The target was a helix-turn-helix transcriptional regulator from Erysipelotrichaceae.

Target sequence: MTQQKGGYMKVDVDKLNEEIQKKEWSINELAKHSGVDKSTISRLLNGRSCSVATAQSLVSALGISSKKAGSIFFGN

Starting antibody Fv, numbered sequentially along each chain: VH: QVQLVQSGAEVKKPGASVKVSCKASGYNFIYSAVHWVRQAPGQGLEWMGYISPLDGKAKYNEKFKGKATMTSDTSASTAYMELSSLRSDDTAVYYCARFNIYTGSLDYWGQGTTVTVSS VL: DIVMTQSPSTLSASVGDRVTITCKASQSIDNSLAWYQQKPGKAPKLLISDASSLQSGVPSRFSGSGSGTEFTLTISSLQPDDFATYFCQQNDEKPLTFGQGTKLEIK

Predicted complex (target, then binder):
């Protein structure tokens, strides 16, 4: 998966992990439901930034509200 | 070192209930769900469901809805499973196991609790 | 529910043999498969996660392969300590489901 030109989002990894655990999903299950590669999710959980598209896919799969999404994924 | 220690064997009569405990140590209890798996005599493994200490929510295999109730006590780092209205076909070994979100596997298991239901 | 089917149900082999156990999923589970070893009277022990990732402390003679619907567990040189029942388990979706088990008997 290639990142798109025009923006990267920082991630609060601890808050993201909490949302994943509320679903009781493995990284495999999150990849399945979000369409985001397992390797991309792993790098994100290790502190790498992600594209806006990646953030949107994860927010949608996890059912995160717009308000909570902004606290987890935020711009430069 | 990660360890899950279960309560001892139980012999029960039909219609009774039993509560099995699973005490965790060696990891942060709140951040890993505890799953329950049963194994009837001479049979394979059957996933029953889990309890998440993070939010106190449980999810059950449909086969065990109404039979099993899964809870946790974060202050004691202990998960519980209660079986109600016991029948002879509830005779089994019941395991607790830790769920690893990075692999989706059950990476550490309790020693098992044998529940025998006989009249 | 995803059905996991193991073959064979029972396998007899000699020390030193190369042994394979097969697990088939009723739908694609990508690599979301674990292998467990269970000795009589004991809890299952995780051997392999993600189809091929060896758990720490598991001897290197154990290996796993496959993706999609077909998976194998291989023991490259069977040892007496390997007498056990082996289970595969999918974690692609809930409910988590196990294969019925393969009992490995050493001649």
């Amino acid at each position: 998966m290639t990142q798109q030109k025009g923006g990267y989002m920082k991630v609060d990894v601890d808050k993201l992990n909490e949302e994943i655990q509320k679903k009781e999903w493995s990284i495999n299950e999150l990849a399945k439901h979000s369409g985001v590669d397992k390797s991309t999710i792993s790098r994100l959980l290790n502190g790498r930034s992600c594209s806006v598209a990646t953030a949107q896919s994860l927010v949608s799969a996890l059912g995160i509200s717009s308000k909570k999404a902004g606290s987890i994924f935020f711009g430069n | 070192q990660v360890q899950l220690v279960q309560s001892g064997a139980e012999v029960k009569k039909p219609g009774a209930s039993v509560k099995v405990s699973c005490k965790a140590s060696g990891y942060n209890f709140i951040y890993s769900a505890v799953h329950w798996v049963r194994q009837a005599p001479g049979q394979g493994l059957e996933w029953m469901g889990y309890i998440s200490p993070l939010d106190g929510k449980a999810k059950y295999n449909e086969k065990f809805k109404g039979k099993a109730t899964m809870t946790s006590d974060t202050s004691a780092s202990t998960a519980y499973m209660e079986l109600s209205s016991l029948r002879s076909d509830d005779t089994a070994v019941y395991y607790c196991a830790r769920f690893n979100i990075y692999t989706g596997s059950l990476d550490y298991w309790g020693q098992g609790t044998t529940v025998t239901v006989s009249s | 529910d995803i059905v996991m089917t193991q073959s064979p149900s029972t396998l007899s082999a000699s020390v030193g043999d190369r042994v394979t156990i097969t697990c088939k999923a009723s739908q694609s589970i990508d690599n979301s498969l674990a292998w467990y070893q269970q000795k009589p009277g004991k809890a299952p022990k995780l051997l392999i996660s993600d189809a091929s990732s060896l758990q720490s402390g598991v001897p290197s003679r154990f290996s796993g392969s496959g993706s999609g619907t077909e998976f194998t567990l291989t023991i490259s040189s069977l040892q007496p300590d390997d007498f056990a029942t082996y289970f595969c388990q999918q974690n692609d979706e809930k409910p988590l489901t196990f294969g019925q088990g393969t009992k490995l008997e050493i001649k």

All structures and binding outcomes described here were predicted by computation, and none was measured.

The first variant carried serine in place of VH Asp55, and predicted affinity was essentially unchanged. This CDR-H2 aspartate had only grazed target Lys22, and the serine lay just as lightly against target Glu24. A hydrogen bond appeared between the backbone of VH Thr103 and target Asn28 without evident benefit. The starting design remained the best design so far.

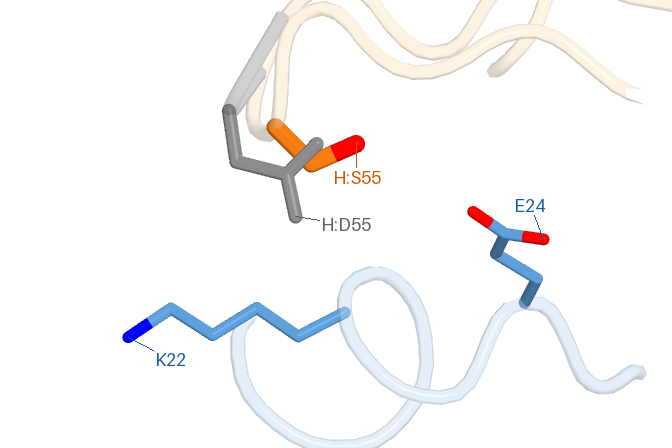
Serine in place of VH Asp55 near target Lys22 and Glu24, with the old side chain in gray, the new one in orange and target residues in blue. These views use one predicted model apiece and draw its polar contacts as dashes; only those that persist from model to model count as bonds in the text.

With tyrosine in place of VH Ile30 and arginine in place of VL Ser32, predicted affinity fell. The isoleucine had made only marginal contact with target Gln21, whereas the serine had hydrogen-bonded to target Asn28. The variant could not be placed reliably on the target. A long arginine may have disrupted the short polar contact, but the two replacements were not separated, and neither was kept.

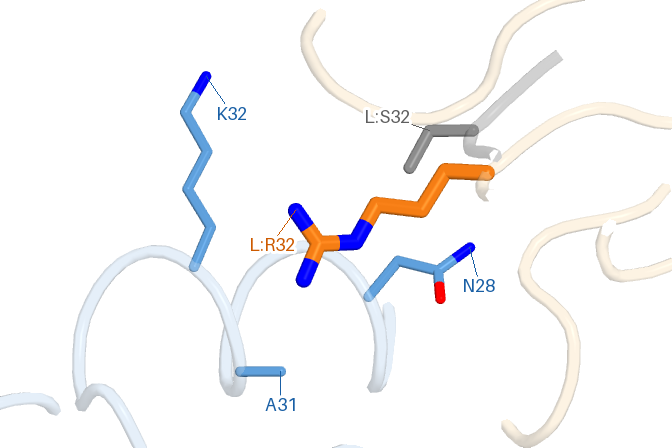
Arginine in place of VL Ser32, with target Asn28, Ala31 and Lys32.

A variant with tryptophan in place of VH Phe99 underperformed in silico and was dropped. The CDR-H3 phenylalanine had rested against target Glu24 and Ser26. No dependable binding geometry emerged for tryptophan, whose larger ring system may have been hard to accommodate on this polar loop.

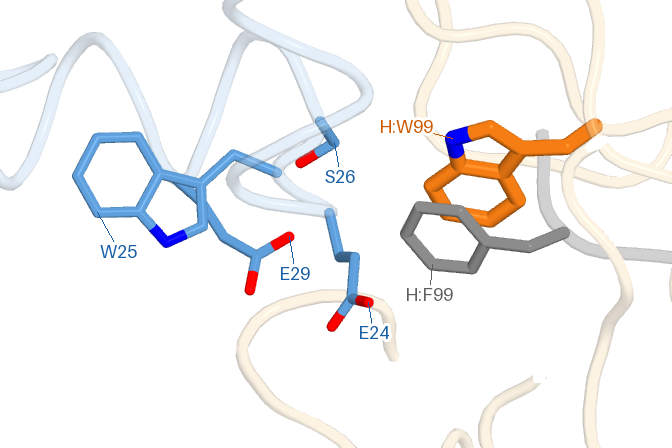
Tryptophan in place of VH Phe99, with target Glu24, Trp25, Ser26 and Glu29.

Glutamine in place of VL Glu93 lowered predicted affinity. The glutamate, in CDR-L3, had formed a salt bridge with target Lys32, and the new complex was too uncertain to interpret. Because glutamine is similar in size but neutral, the loss of charge was the likeliest cause. Glutamate was retained.

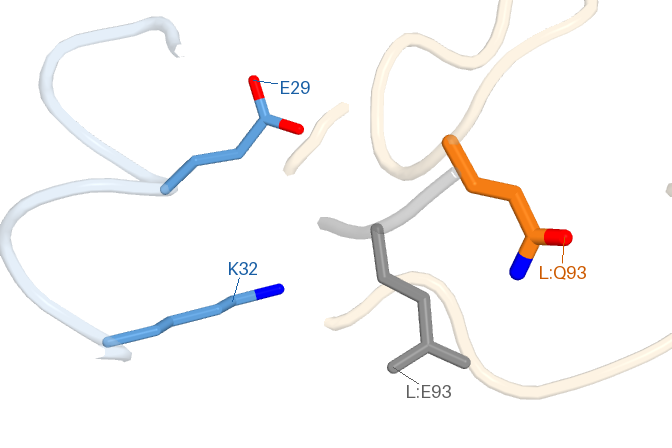
Glutamine in place of VL Glu93, with target Glu29 and Lys32.

Predicted affinity fell with glutamate in place of VL Asp50. From CDR-L2, the aspartate had made a hydrogen bond to target Asn28 and a salt bridge to target Lys38. The variant gave no trustworthy pose, but carrying the negative charge one methylene farther out may have positioned it poorly. The starting design still stood.

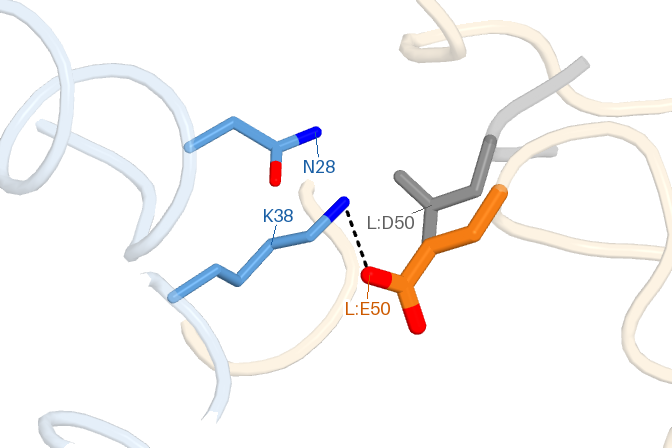
Glutamate in place of VL Asp50, with target Asn28 and Lys38.

The next variant, with histidine in place of VH Ala33, underperformed the starting design in silico. The small CDR-H1 alanine had just reached target Glu24, which was also engaged by VH His35 and VH Tyr50. An imidazole ring plausibly crowded this site, although no reliable model showed it, and the alanine stayed.

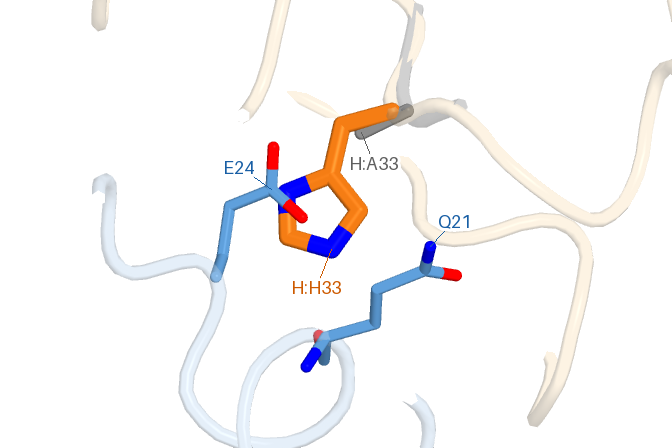
Histidine in place of VH Ala33, laid onto the earlier design's pose, with target Gln21 and Glu24.

With arginine in place of VH Tyr31, predicted affinity rose sharply. The CDR-H1 tyrosine had lain against target Gln21 and hydrogen-bonded to it through its own backbone. Arginine instead formed a salt bridge with Glu18 on the same target helix. The gain could have come from that pairing or from removing a rigid aromatic ring from a polar surface, and this comparison alone could not distinguish the two. The variant became the best design so far.

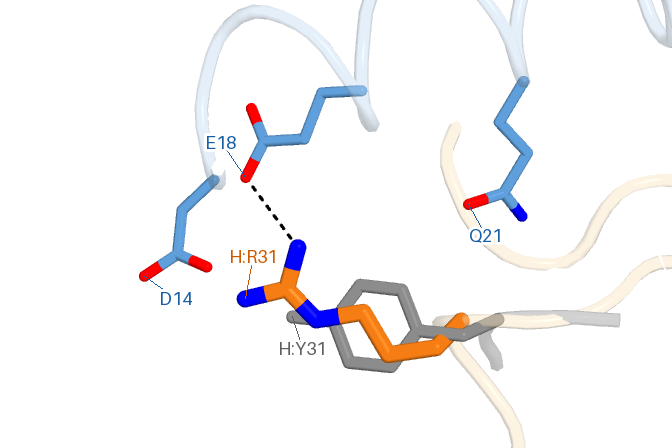
Arginine in place of VH Tyr31, with target Asp14, Glu18 and Gln21.

On that background, a variant with arginine in place of VH Phe99 and proline in place of VH Ile101 outperformed its parent in silico. Where phenylalanine had offered only packing, arginine formed salt bridges with target Glu24 and Glu29 and a hydrogen bond to the Glu24 backbone. Proline preserved the main-chain hydrogen bond that isoleucine had made with target Ile27. Nearby, VH Tyr102 left target Leu45 to pack against Ile27 and bond with it backbone to backbone, while VH Ala33 settled onto target Glu24.

A positive charge between acidic residues offered a natural explanation, but proline may also have helped by stiffening CDR-H3, so the credit could not be divided. Both replacements were carried forward.

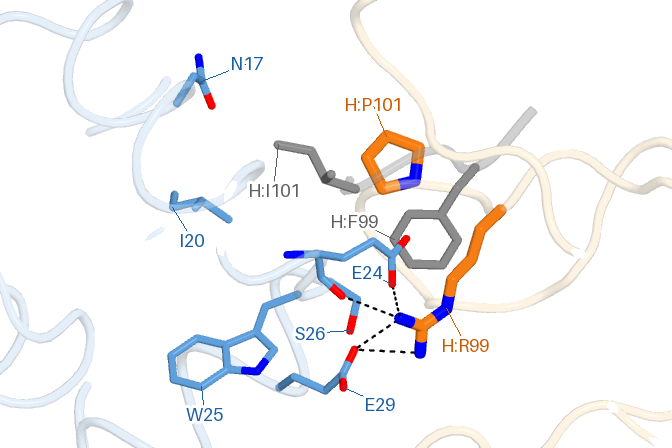
Arginine in place of VH Phe99 and proline in place of VH Ile101, with target residues including Ile20, Glu24, Ser26 and Glu29.

Glutamine in place of VL Asp50 raised predicted affinity. The aspartate's hydrogen bond to target Asn28 and salt bridge to target Lys38 disappeared, and glutamine merely brushed target Ile27 and Asn28. VL Asn31 gained a hydrogen bond to Asn28, while VH Pro101 lost its backbone bond to Ile27. These contacts did not readily explain the gain. Since the similarly sized glutamate had underperformed, albeit in an earlier background, the site may have preferred a neutral group. This variant became the best design so far.

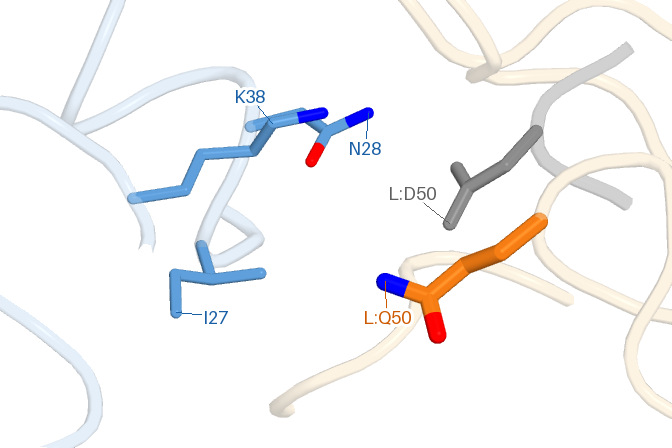
Glutamine in place of VL Asp50, with target Ile27, Asn28 and Lys38.

Glutamate in place of VH Arg99, together with leucine in place of VH Tyr102, caused a steep fall in predicted affinity. The arginine had paired with target Glu24 and Glu29, and the tyrosine had by then added a hydrogen bond with target Ser42 to its Ile27 contacts. No credible complex was obtained. Glutamate would be expected to repel the acidic patch, and leucine has no hydroxyl to offer, so either could have contributed. Both were discarded.

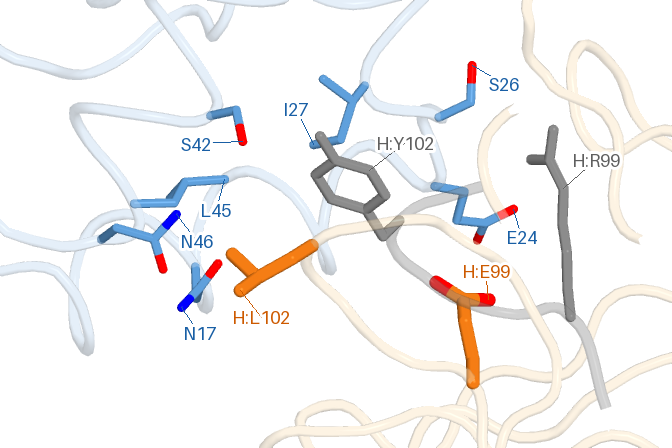
Glutamate in place of VH Arg99 and leucine in place of VH Tyr102, with target residues including Glu24, Ile27, Ser42 and Leu45.

A variant with lysine in place of VH Arg99 underperformed by a wide margin in silico. Lysine kept the salt bridge and backbone hydrogen bond to target Glu24 and packed against it, but no longer paired with target Glu29. VH Ala33 also lost its packing on Glu24, and VL Lys94 exchanged its salt bridge to that residue for simple packing. Positive charge alone was apparently insufficient: arginine's broad guanidinium group could probably span the glutamates as a single amine could not. Arginine was retained.

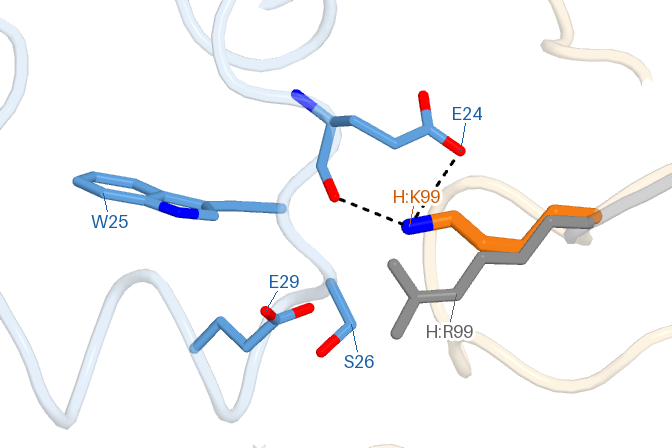
Lysine in place of VH Arg99, with target Glu24, Trp25, Ser26 and Glu29.

With glutamate in place of VL Asp92 and histidine in place of VL Lys94, predicted affinity fell sharply. The aspartate had formed a salt bridge with target Lys32, while the lysine had bridged target Glu24 and Glu29 and hydrogen-bonded to the Glu24 backbone. The new binding geometry was unresolved. A shorter, mostly neutral histidine was unlikely to do the lysine's work, though the lengthened acid may have shared the blame. Neither replacement was adopted.

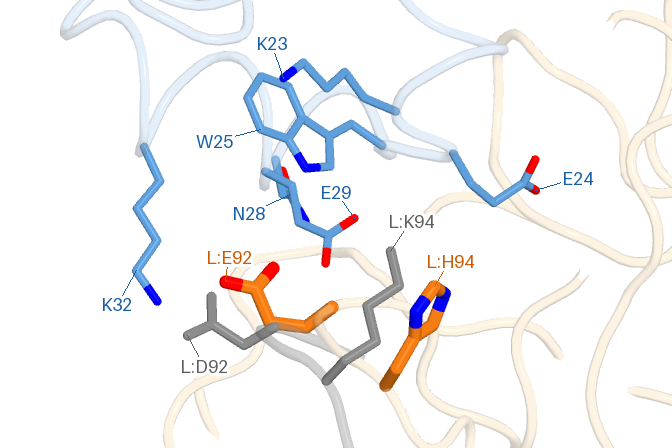
Glutamate in place of VL Asp92 and histidine in place of VL Lys94, with target residues including Glu24, Glu29 and Lys32.

Another variant combined leucine in place of VH Gly104 with glutamate in place of VL Asp30, and it greatly underperformed in silico. The glycine had scarcely met target Ser26, and the CDR-L1 aspartate had paired with target Lys38. Leucine might have crowded or reshaped CDR-H3, or glutamate might have displaced the salt bridge, but without a reliable pose the cause remained open. The best design so far was unchanged.

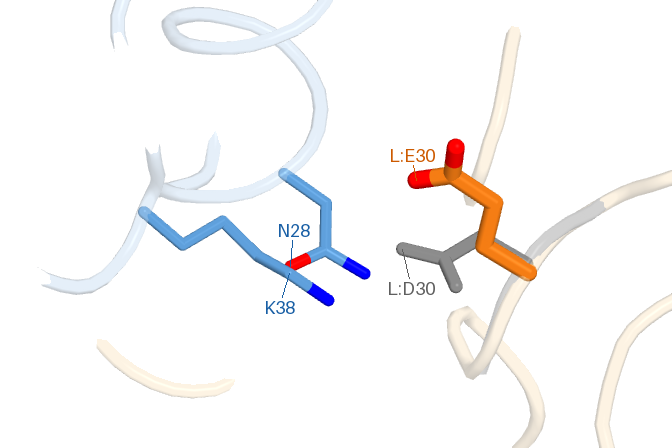
Glutamate in place of VL Asp30, laid onto the earlier design's pose, with target Asn28 and Lys38.

Serine in place of VH Arg31 left predicted affinity about level. The salt bridge to target Glu18 was lost, and serine made only glancing contact with target Gln21. The bridge therefore seemed dispensable, suggesting that the earlier gain at this position owed more to the removal of tyrosine. As serine offered no advantage, arginine stayed.

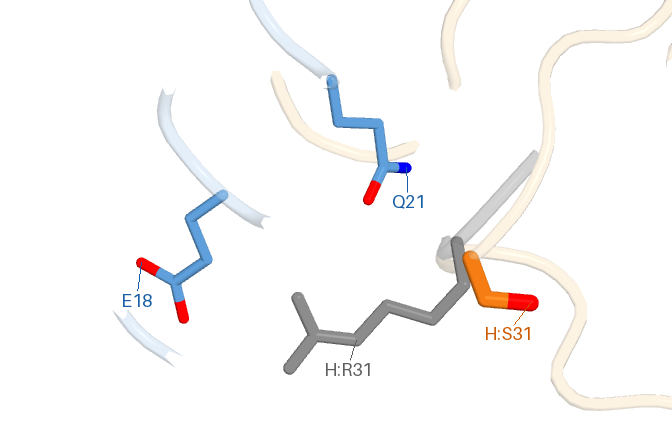
Serine in place of VH Arg31, with target Glu18 and Gln21.

With tyrosine in place of VH Arg31 and valine in place of VH Tyr50, predicted affinity fell steeply. Tyrosine gave up the salt bridge and only skimmed target Glu18 and Gln21. Valine still packed against target Glu24, as the CDR-H2 ring had done. Elsewhere, VL Lys94 gained packing on Glu24, and VH Tyr102 lost its backbone bond to target Ile27. The result was consistent with tyrosine being unfavorable at VH position 31, although the smaller valine could also have been costly. Neither was kept.

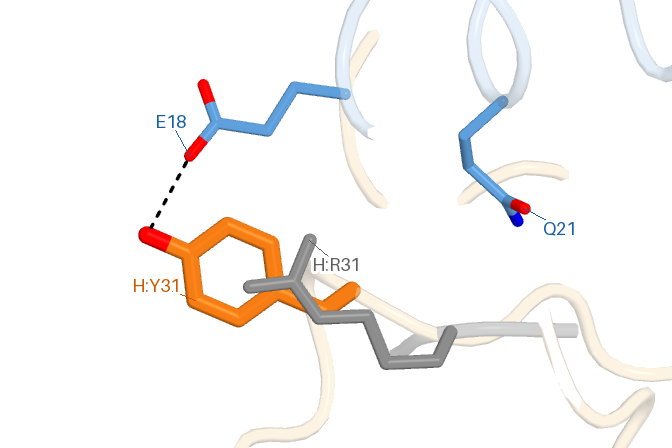
Tyrosine in place of VH Arg31, with target Glu18 and Gln21.

The best design overall carried arginine in place of VH Tyr31, arginine in place of VH Phe99, proline in place of VH Ile101 and glutamine in place of VL Asp50. It far outperformed the starting design in silico, and its interface was predicted with confidence.

Final design: VH: QVQLVQSGAEVKKPGASVKVSCKASGYNFIRSAVHWVRQAPGQGLEWMGYISPLDGKAKYNEKFKGKATMTSDTSASTAYMELSSLRSDDTAVYYCARRNPYTGSLDYWGQGTTVTVSS VL: DIVMTQSPSTLSASVGDRVTITCKASQSIDNSLAWYQQKPGKAPKLLISQASSLQSGVPSRFSGSGSGTEFTLTISSLQPDDFATYFCQQNDEKPLTFGQGTKLEIK

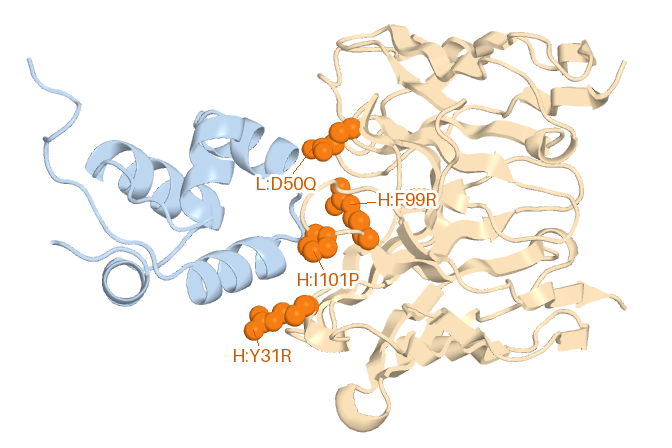
The final complex, with the target in pale blue, the binder in pale orange and the side chains that differ from the start as orange spheres.

Taken together, the predictions favored a binder organized around target Glu24 and Glu29. These were met by arginine at VH 99 and lysine at VL 94, with VH Ala33, His35 and Tyr50 gathered around Glu24. The target's Lys32 was matched by acidic VL Asp92 and Glu93, and its Lys38 by VL Asp30. Small polar side chains at VL 31 and 32 bonded to target Asn28, while VH Tyr102 engaged target Ile27 and Ser42. Several of these positions were varied only in pairs or not at all, so their individual weight remained uncertain.

The predictions also favored neutral glutamine over either acid at VL 50, and arginine or serine rather than tyrosine at VH 31. Single replacements argued against lysine or tryptophan at VH 99, histidine at VH 33 and removal of the charge at VL 93. The modelled interface thus appeared to reward complementary charge chiefly where the side chain also had the shape and reach to meet its partners.